Mutating a minibinder against a Streptosporangium cyclase domain-containing protein

The starting design was a 73-residue minibinder that laid its beta strands against an adenylate/guanylate cyclase domain-containing protein from Streptosporangium.

Target sequence, possibly a single domain: MTTHSPAPRSATRHTPLDADEMARSELAFSPLVTEHLLASGRFRVTAETPDMVELFQRVARRVGDTLGRPVVSYANGRDIVIAFPSI

Starting binder: SKEEKEMEEVIKEIAKELEKERGSEVAKIKTLYKSVEYRKWIILIYLKNGETFGYVITQDEDGIASVYKLRIQ

Predicted starting complex, target first:
């Protein structure tokens, strides 16, 4: 196949992820977020799209359930912070 | 496979664009998820300046890649 596709790699968003892709992404990111939580108590990400914001909110719930510990997420526009709550 | 080689080229392009944008060389690329079946890759790119970026990459049947960019701190 010829690679004359001048613009697509710079596409920064697409159609919303379907439920299966959302779930696969959620599972894939969960170990990374867990690692950051256990190391420093928080994970911060800046996401390009509402789908990515929703993804990390789902990851936060999954990680909290897996760890058996409270985990909170705060979203402000594209910025998401996932953290163990302060006492 | 053909799909894997195509995705490797997409990842190389992403890395080159990121180096130019951030002014720092790539230190490491880590794969979080890879599936030819689902045409989906999730990677982390660590820059030598300490910045970390995540990419969710999917490819349609026509070979067009969709890329979501994340800055991880």
């Amino acid at each position: 196949m010829t690679t004359h596709s001048p613009a697509p790699r710079s596409a920064t968003r697409h159609t919303p992820l379907d439920a299966d892709e959302m779930a696969r992404s959620e599972l894939a990111f969960s170990p990374l977020v867990t690692e950051h939580l256990l190391a420093s108590g928080r994970f911060r990400v800046t996401a390009e799209t509402p789908d990515m914001v929703e993804l990390f909110q789902r990851v936060a719930r999954r990680v909290g359930d897996t760890l058996g510990r409270p985990v909170v997420s705060y979203a402000n526009g594209r910025d998401i912070v996932i953290a163990f709550p302060s006492i | 496979s053909k799909e894997e080689k195509e995705m490797e080229e997409v990842i190389k392009e992403i890395a080159k664009e990121l180096e130019k944008e951030r002014g720092s060389e790539v230190a490491k690329i880590k794969t979080l998820y890879k599936s030819v079946e689902y045409r989906k890759w999730i990677i982390l790119i660590y820059l030598k300046n300490g910045e970390t970026f995540g990419y969710v990459i999917t490819q349609d049947e026509d070979g067009i890649a969709s890329v979501y960019k994340l800055r991880i701190q």

The binder's fourth strand ran alongside target R44 to E48, making backbone hydrogen bonds and setting binder Y68, L70 and I72 against largely nonpolar side chains. Its other strands covered the helical target residues S25, A28, F29 and L32.

Every binding verdict here came from scoring predicted interfaces, and neither structures nor outcomes were measured. Each candidate was made from the reference, the best design up to that point, and compared with it. Mutated positions always belong to the binder.

1. The first candidate changed E to A at position 13, L to Y at 32, Y to I at 68 and I to R at 72. On the target, these residues had contacted, respectively, R9, F29, the patch around H14 and M52, and F43 with V45. It scored far below the reference, and no reliable pose emerged. A charge at the nonpolar site of position 72 was a plausible cause, though not an isolated one.

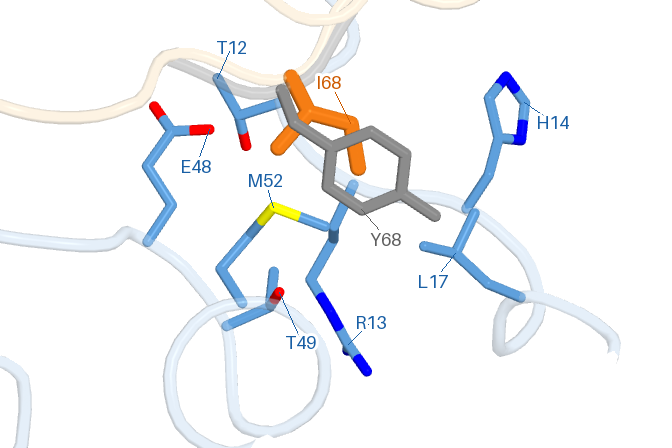
Y to I at position 68, overlaid on the reference pose, with the old side chain gray, the new one orange and target residues including H14, L17 and M52 blue. Only one of the repeated predictions is pictured each time, with dashes for its possible hydrogen bonds; the description keeps to bonds found in a majority of the models.

2. E to D at position 13 came with L to Y at 70. The glutamate had formed a salt bridge with target R9, and the leucine had nestled among target F29, V45, A47, M52 and F56. Predicted affinity fell sharply. The binder could not be placed with confidence, perhaps because tyrosine was too large and polar for that hydrophobic pocket.

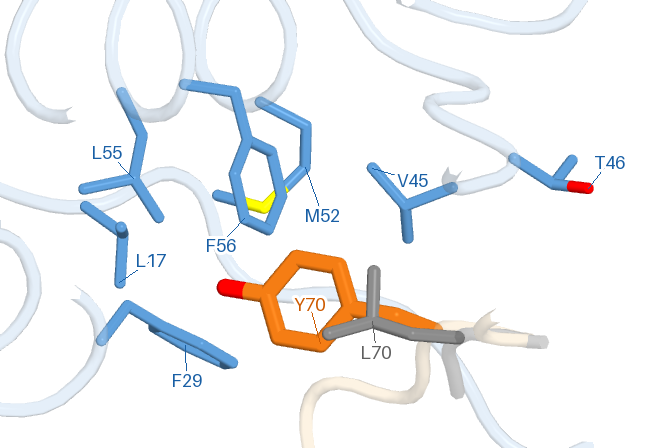
L to Y at position 70, among target F29, V45, M52 and F56.

3. This candidate combined L to F at position 32, V to L at 56, L to M at 70 and R to E at 71. The first three had all touched target F29, while the arginine's backbone had paired with target T46. By the model, binding became far less likely. The pose was uncertain, but reshaping several side chains around one aromatic ring may have spoiled their fit.

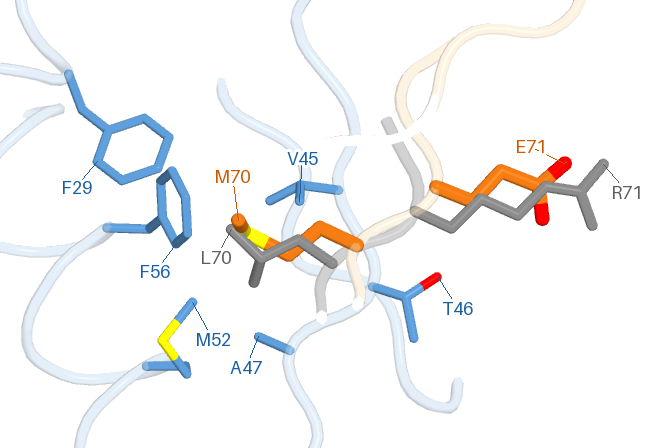
L to M at position 70 and R to E at 71, with target F29, V45, T46 and M52.

4. Y to D at position 33 and Y to H at 68 replaced two tyrosines. The former had touched target A28; the latter had contacted target H14, L17, T49 and M52 and hydrogen-bonded to the T15 backbone. The candidate scored above the reference and replaced it. Binder D33 added a salt bridge to target R24, while binder H68 kept target H14, M52 and the T15 bond. Binder K40 shifted from target S25 toward E21 and the like-charged R24. Either mutation could have supplied the gain.

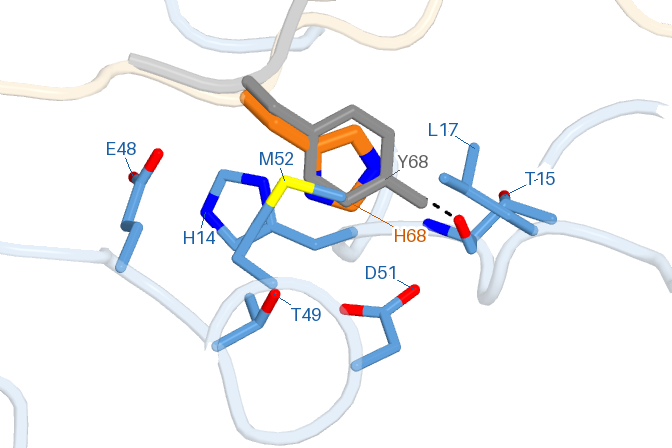
Y to H at position 68, beside target H14, T15 and M52.

5. E to V at positions 13 and 17 joined G to M at 63 and K to Q at 69. In the new reference, only the lysine among these had held a steady contact, lying against target E48 and bonding to it through its backbone. Predicted affinity dropped steeply. With no dependable pose, the contacts offered no explanation.

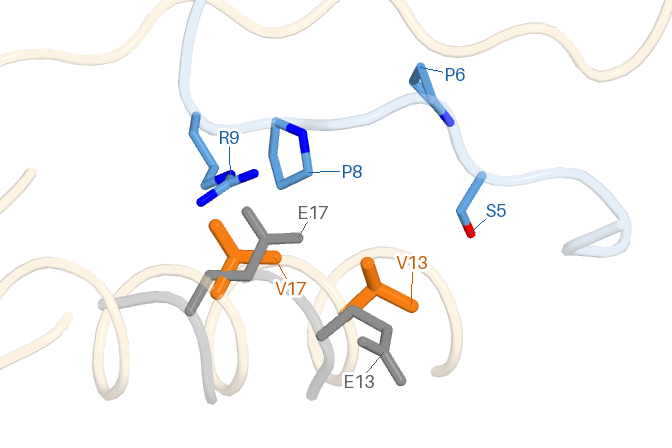
E to V at positions 13 and 17, with target S5, P6, P8 and R9.

6. The mutations were I to V at position 14, I to L at 42, V to L at 67 and R to Q at 71. Position 14 had lacked a steady partner; 42 had touched target S25 and F29, 67 target R9 and H14, and 71 the target T46 backbone. This candidate scored below the reference. Positions 42 and 71 kept their partners, but binder L67 only grazed target R13 and H14, suggesting a looser hold there.

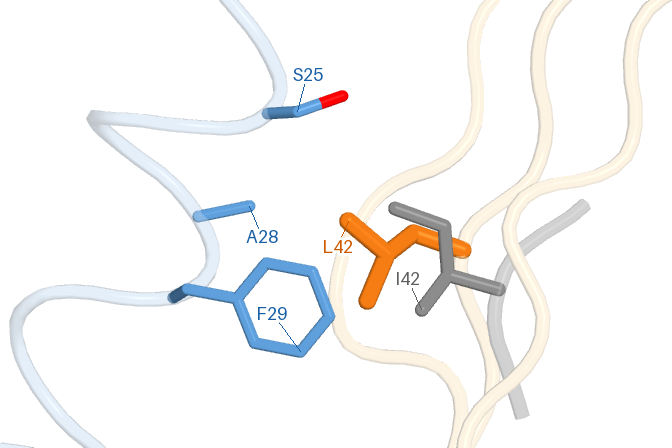
I to L at position 42, facing target S25, A28 and F29.

7. G to S at position 63 altered a residue without steady contacts, and H to L at 68 replaced the ring bonded to the target T15 backbone. The model judged binding less likely. Leucine still touched target H14 and M52, but its side chain could not form a hydrogen bond, which may have contributed.

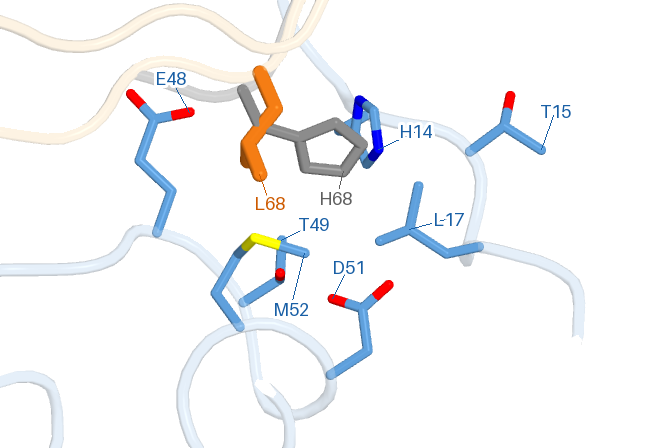
H to L at position 68, beside target H14, T15 and M52.

8. This candidate carried E to K at position 17, L to E at 32, A to L at 65 and S to T at 66. The leucine had rested on target F29 and the serine had skimmed target R13, H14 and T15; the others had lacked steady partners. It scored far below the reference. Binder T66 drew closer and bonded to target T15, but binder E32 made no steady contact and binder K69 lost its backbone bond to target E48. Trading a nonpolar contact for a charge probably helped outweigh the gains.

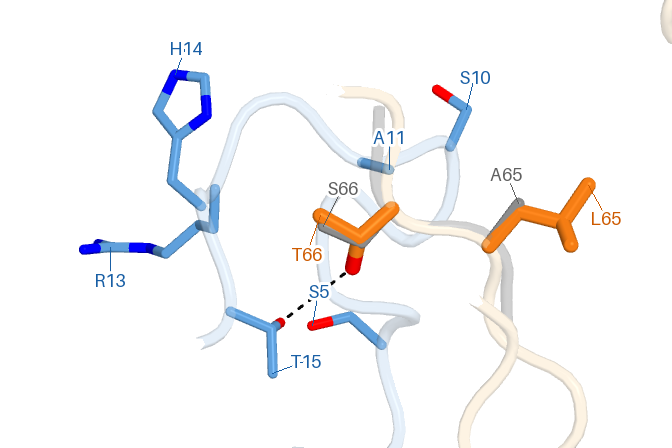
S to T at position 66 and A to L at 65, with target A11, R13, H14 and T15.

9. Y to W at position 38 accompanied I to R at 42. The tyrosine had leaned on target R24, and the isoleucine on target S25 and F29. A large fall in predicted affinity followed. Tryptophan found no steady partner, while arginine formed a salt bridge with target E21 and lay against R24, S25 and F29. The lost aromatic contact, or a charge beside target F29, may have cost more than the bridge returned.

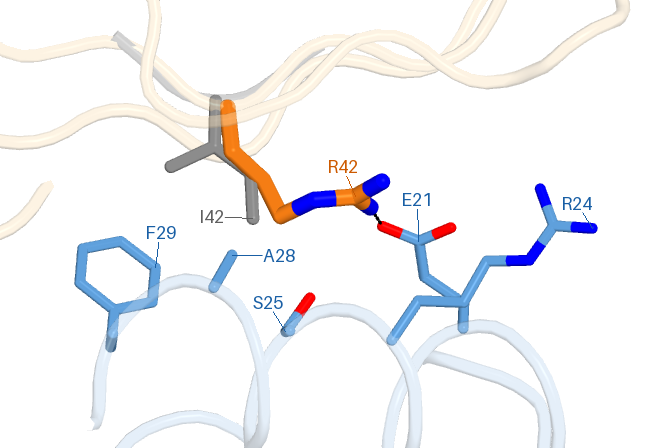
I to R at position 42, with target E21, R24, S25 and F29.

10. K to E at position 2, E to L at 13, K to R at 34 and Q to R at 73 were made together. The first two sites had lacked steady contacts, the third had brushed target R24, and the glutamine had lain along target R44, backbone to backbone. Predicted affinity fell. Binder R73 kept that pairing and gained a hydrogen bond to target T46 and a salt bridge to target D79. It also put a positive charge near target R44, which may have offset those additions.

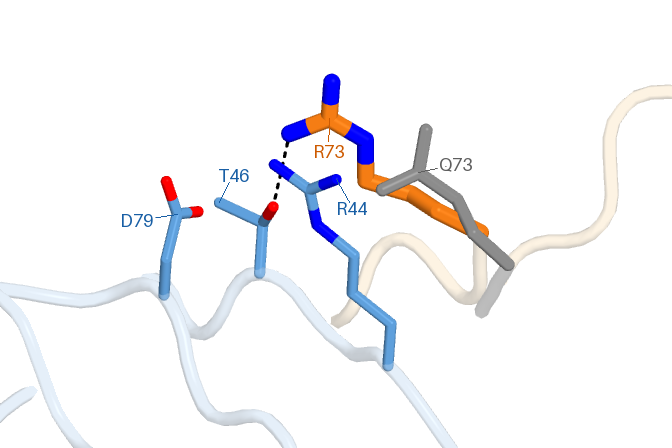
Q to R at position 73, with target R44, T46 and D79.

11. V to E at position 36 changed a loop residue with no steady partner, and S to T at 66 changed one in light contact with target R13, H14 and T15. The candidate was less likely to bind, by the model. Threonine settled against target T15 and glutamate found no partner, so the contacts left the decline unexplained.

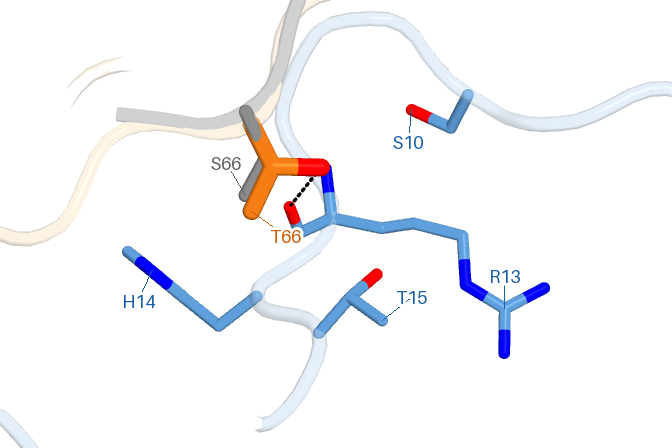
S to T at position 66, near target R13, H14 and T15.

12. This candidate changed V to P at position 36, K to L at 40, R to K at 71 and Q to N at 73. The valine had made no steady contact, the lysine had touched target E21 and the like-charged R24, and the last two had paired with the backbone of target T46 and R44. Predicted affinity rose, and all four mutations passed into a new reference. Binder L40 and S35 now lay against target R24, binder N73 bonded to target T46, and backbone pairing extended to binder K69 and target E48. Relief of repulsion at target R24 and fuller strand pairing were plausible reasons, though no mutation was tested alone.

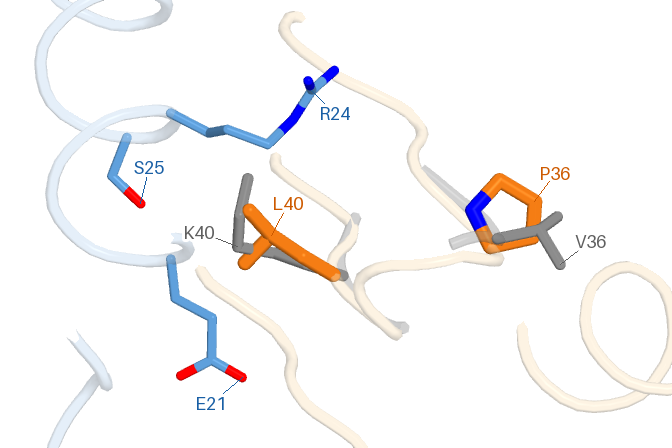
K to L at position 40 and V to P at 36, with target E21, R24 and S25.

13. D to Y at position 33 replaced the salt-bridge partner of target R24, and I to Q at 72 replaced the side chain on target F43 and V45. The pair scored far below the reference and gave no trustworthy pose. As with arginine in the first candidate, a polar group at position 72 probably suited that nonpolar patch poorly.

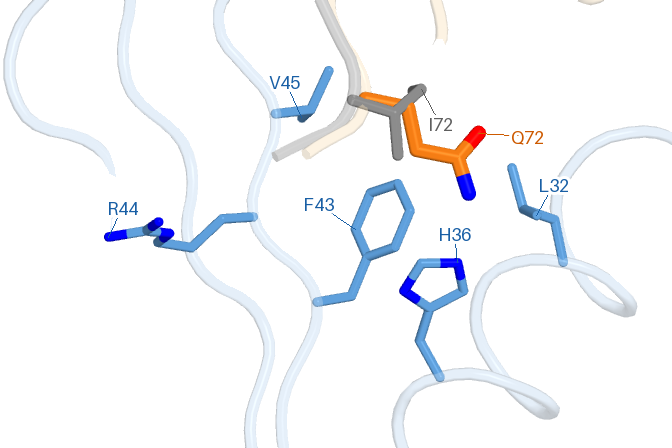
I to Q at position 72, overlaid on the reference pose, with target L32, H36, F43 and V45.

14. V to Y at position 56 was paired with K to L at 71. The valine had touched target L17 and F29, and the lysine had bonded through its backbone to target T46. Binding became much less likely, by the model, and the pose was unresolved. Since position 71 had contributed through its backbone, crowding by the bulky tyrosine seemed the likelier cause.

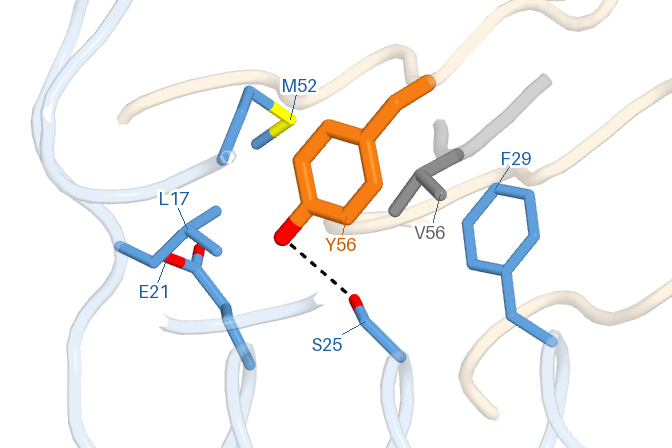
V to Y at position 56, among target L17, S25, F29 and M52.

15. S to G at position 35 and L to M at 44 changed residues that had rested on target R24 and target L32, respectively. Predicted affinity stayed about level, and the reference was retained. Methionine preserved the nonpolar contact, while glycine hardly reached target R24 and binder Y38 lost target D20 and R24. Those loop contacts may have been dispensable, or offset by a new one between binder I42 and target A28.

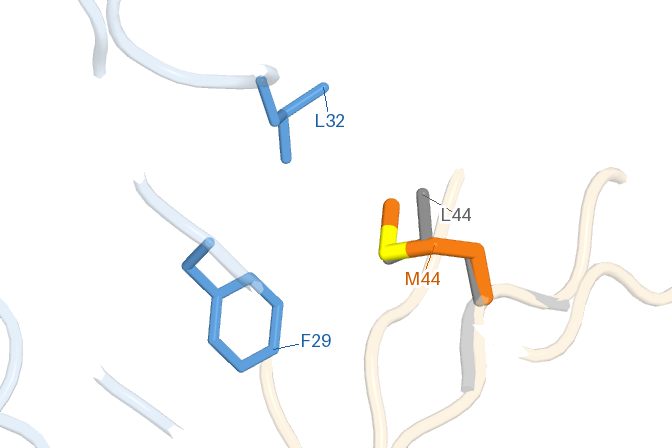
L to M at position 44, beside target F29 and L32.

16. M to I at position 7, V to S at 10, D to E at 33 and S to T at 66 came together. The two helix residues had lacked steady contacts, the aspartate had paired with target R24, and the serine had bonded to the target T15 backbone. The candidate scored about even with the reference and was not adopted. Glutamate kept the salt bridge and binder S10 met target P8. Positions 66 and 68 both lost their bonds to target T15, suggesting that these were not indispensable.

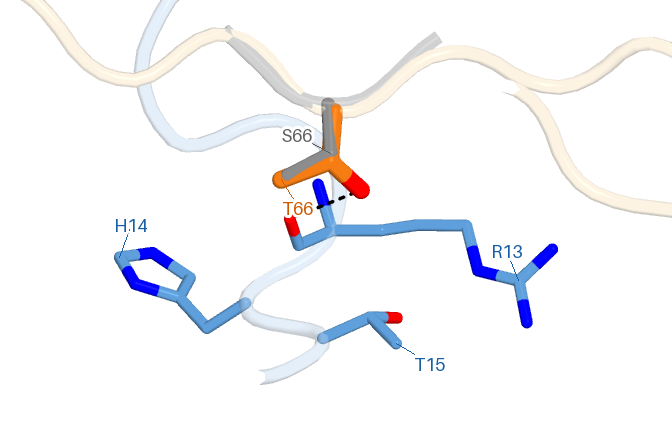
S to T at position 66, with target R13, H14 and T15.

17. I to K at position 42 was combined with K to N at 69. The isoleucine had covered target S25 and F29, and the lysine had paired with the target E48 backbone. Predicted affinity fell a long way. Binder K42 still lay against target F29, but binder N69 lost the backbone pairing and binder D33 its bridge to target R24. A charge on a nonpolar surface and a frayed strand could both have contributed.

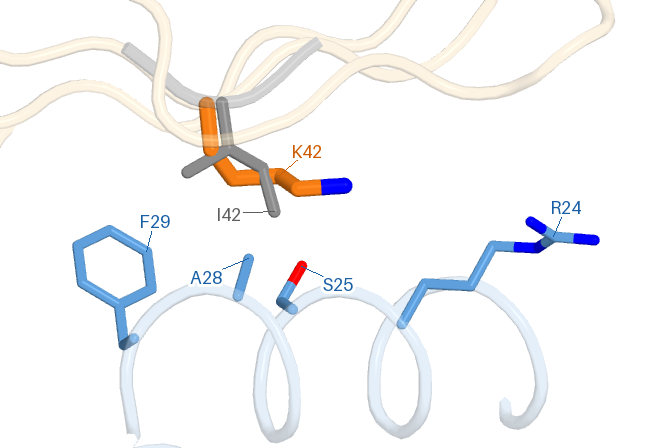
I to K at position 42, facing target R24, S25, A28 and F29.

18. The mutations were L to F at position 32, S to N at 35, Y to R at 38 and K to N at 69. Their target partners had been, respectively, F29, R24, D20 with R24, and E48. This candidate scored far below the reference. Phenylalanine met target A28 instead of F29, arginine sat by the like-charged target R24, and asparagine bonded to target E48 without pairing backbones. Any of these changes might have been responsible.

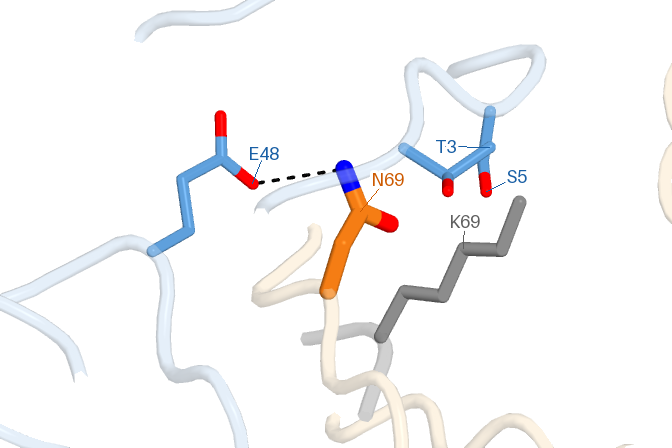
K to N at position 69, with target T3, S5 and E48.

19. D to Y at position 33 and K to R at 71 restored two starting residues, at sites that had held the salt bridge to target R24 and the backbone pairing with target T46. By the model, binding was about as likely as before, and the reference stood. Tyrosine lay against target R24 and A28, and arginine kept the pairing. The bridge therefore seemed replaceable, which pointed toward position 72 for the loss in candidate 13.

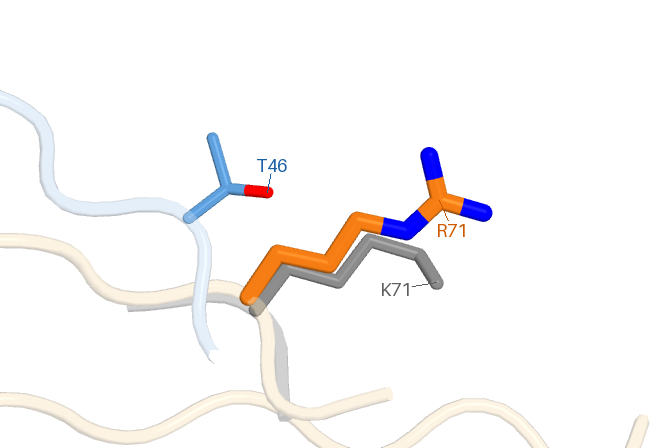
K to R at position 71, beside target T46.

The best design was candidate 12, which scored far above the start in predicted binding and had a confidently modelled interface. It carried Y to D at position 33, V to P at 36, K to L at 40, Y to H at 68, R to K at 71 and Q to N at 73.

Final binder: SKEEKEMEEVIKEIAKELEKERGSEVAKIKTLDKSPEYRLWIILIYLKNGETFGYVITQDEDGIASVHKLKIN

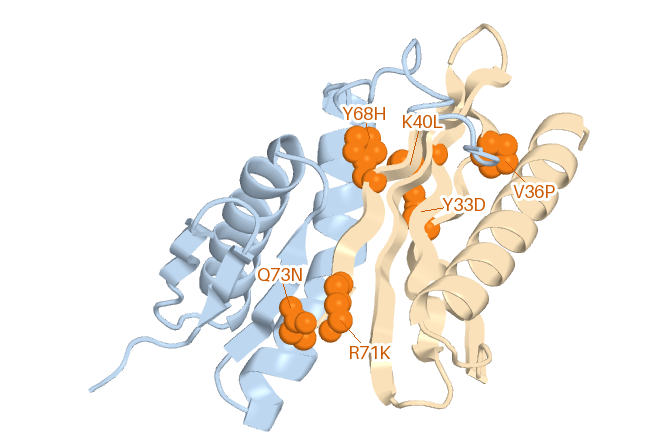
The whole final complex, with the target pale blue, the binder pale orange and side chains that differ from the start as orange spheres.

The predictions favored a binder whose positions 69, 71 and 73 paired backbones with target E48, T46 and R44. Between them, leucine at 70 filled the pocket around target F29, M52 and F56, and isoleucine at 72 covered target F43 and V45. Binder L32, I42 and V56 surrounded target F29 with modest aliphatic side chains. At the edges, the favored combination had histidine at 68, uncharged leucine at 40 and asparagine at 73. There was latitude for D, E or Y at 33, L or M at 44, and K or R at 71.

Because mutations always came in groups, preferences at single positions remained inferences. The predictions argued against charged or polar side chains at 32, 42 and 72, bulky rings at 56 and 70, loss of backbone bonding at 69, and positive charge beside target R24 or R44. Extra hydrogen bonds and salt bridges did not rescue candidates that put a charge into the nonpolar cluster around target F29.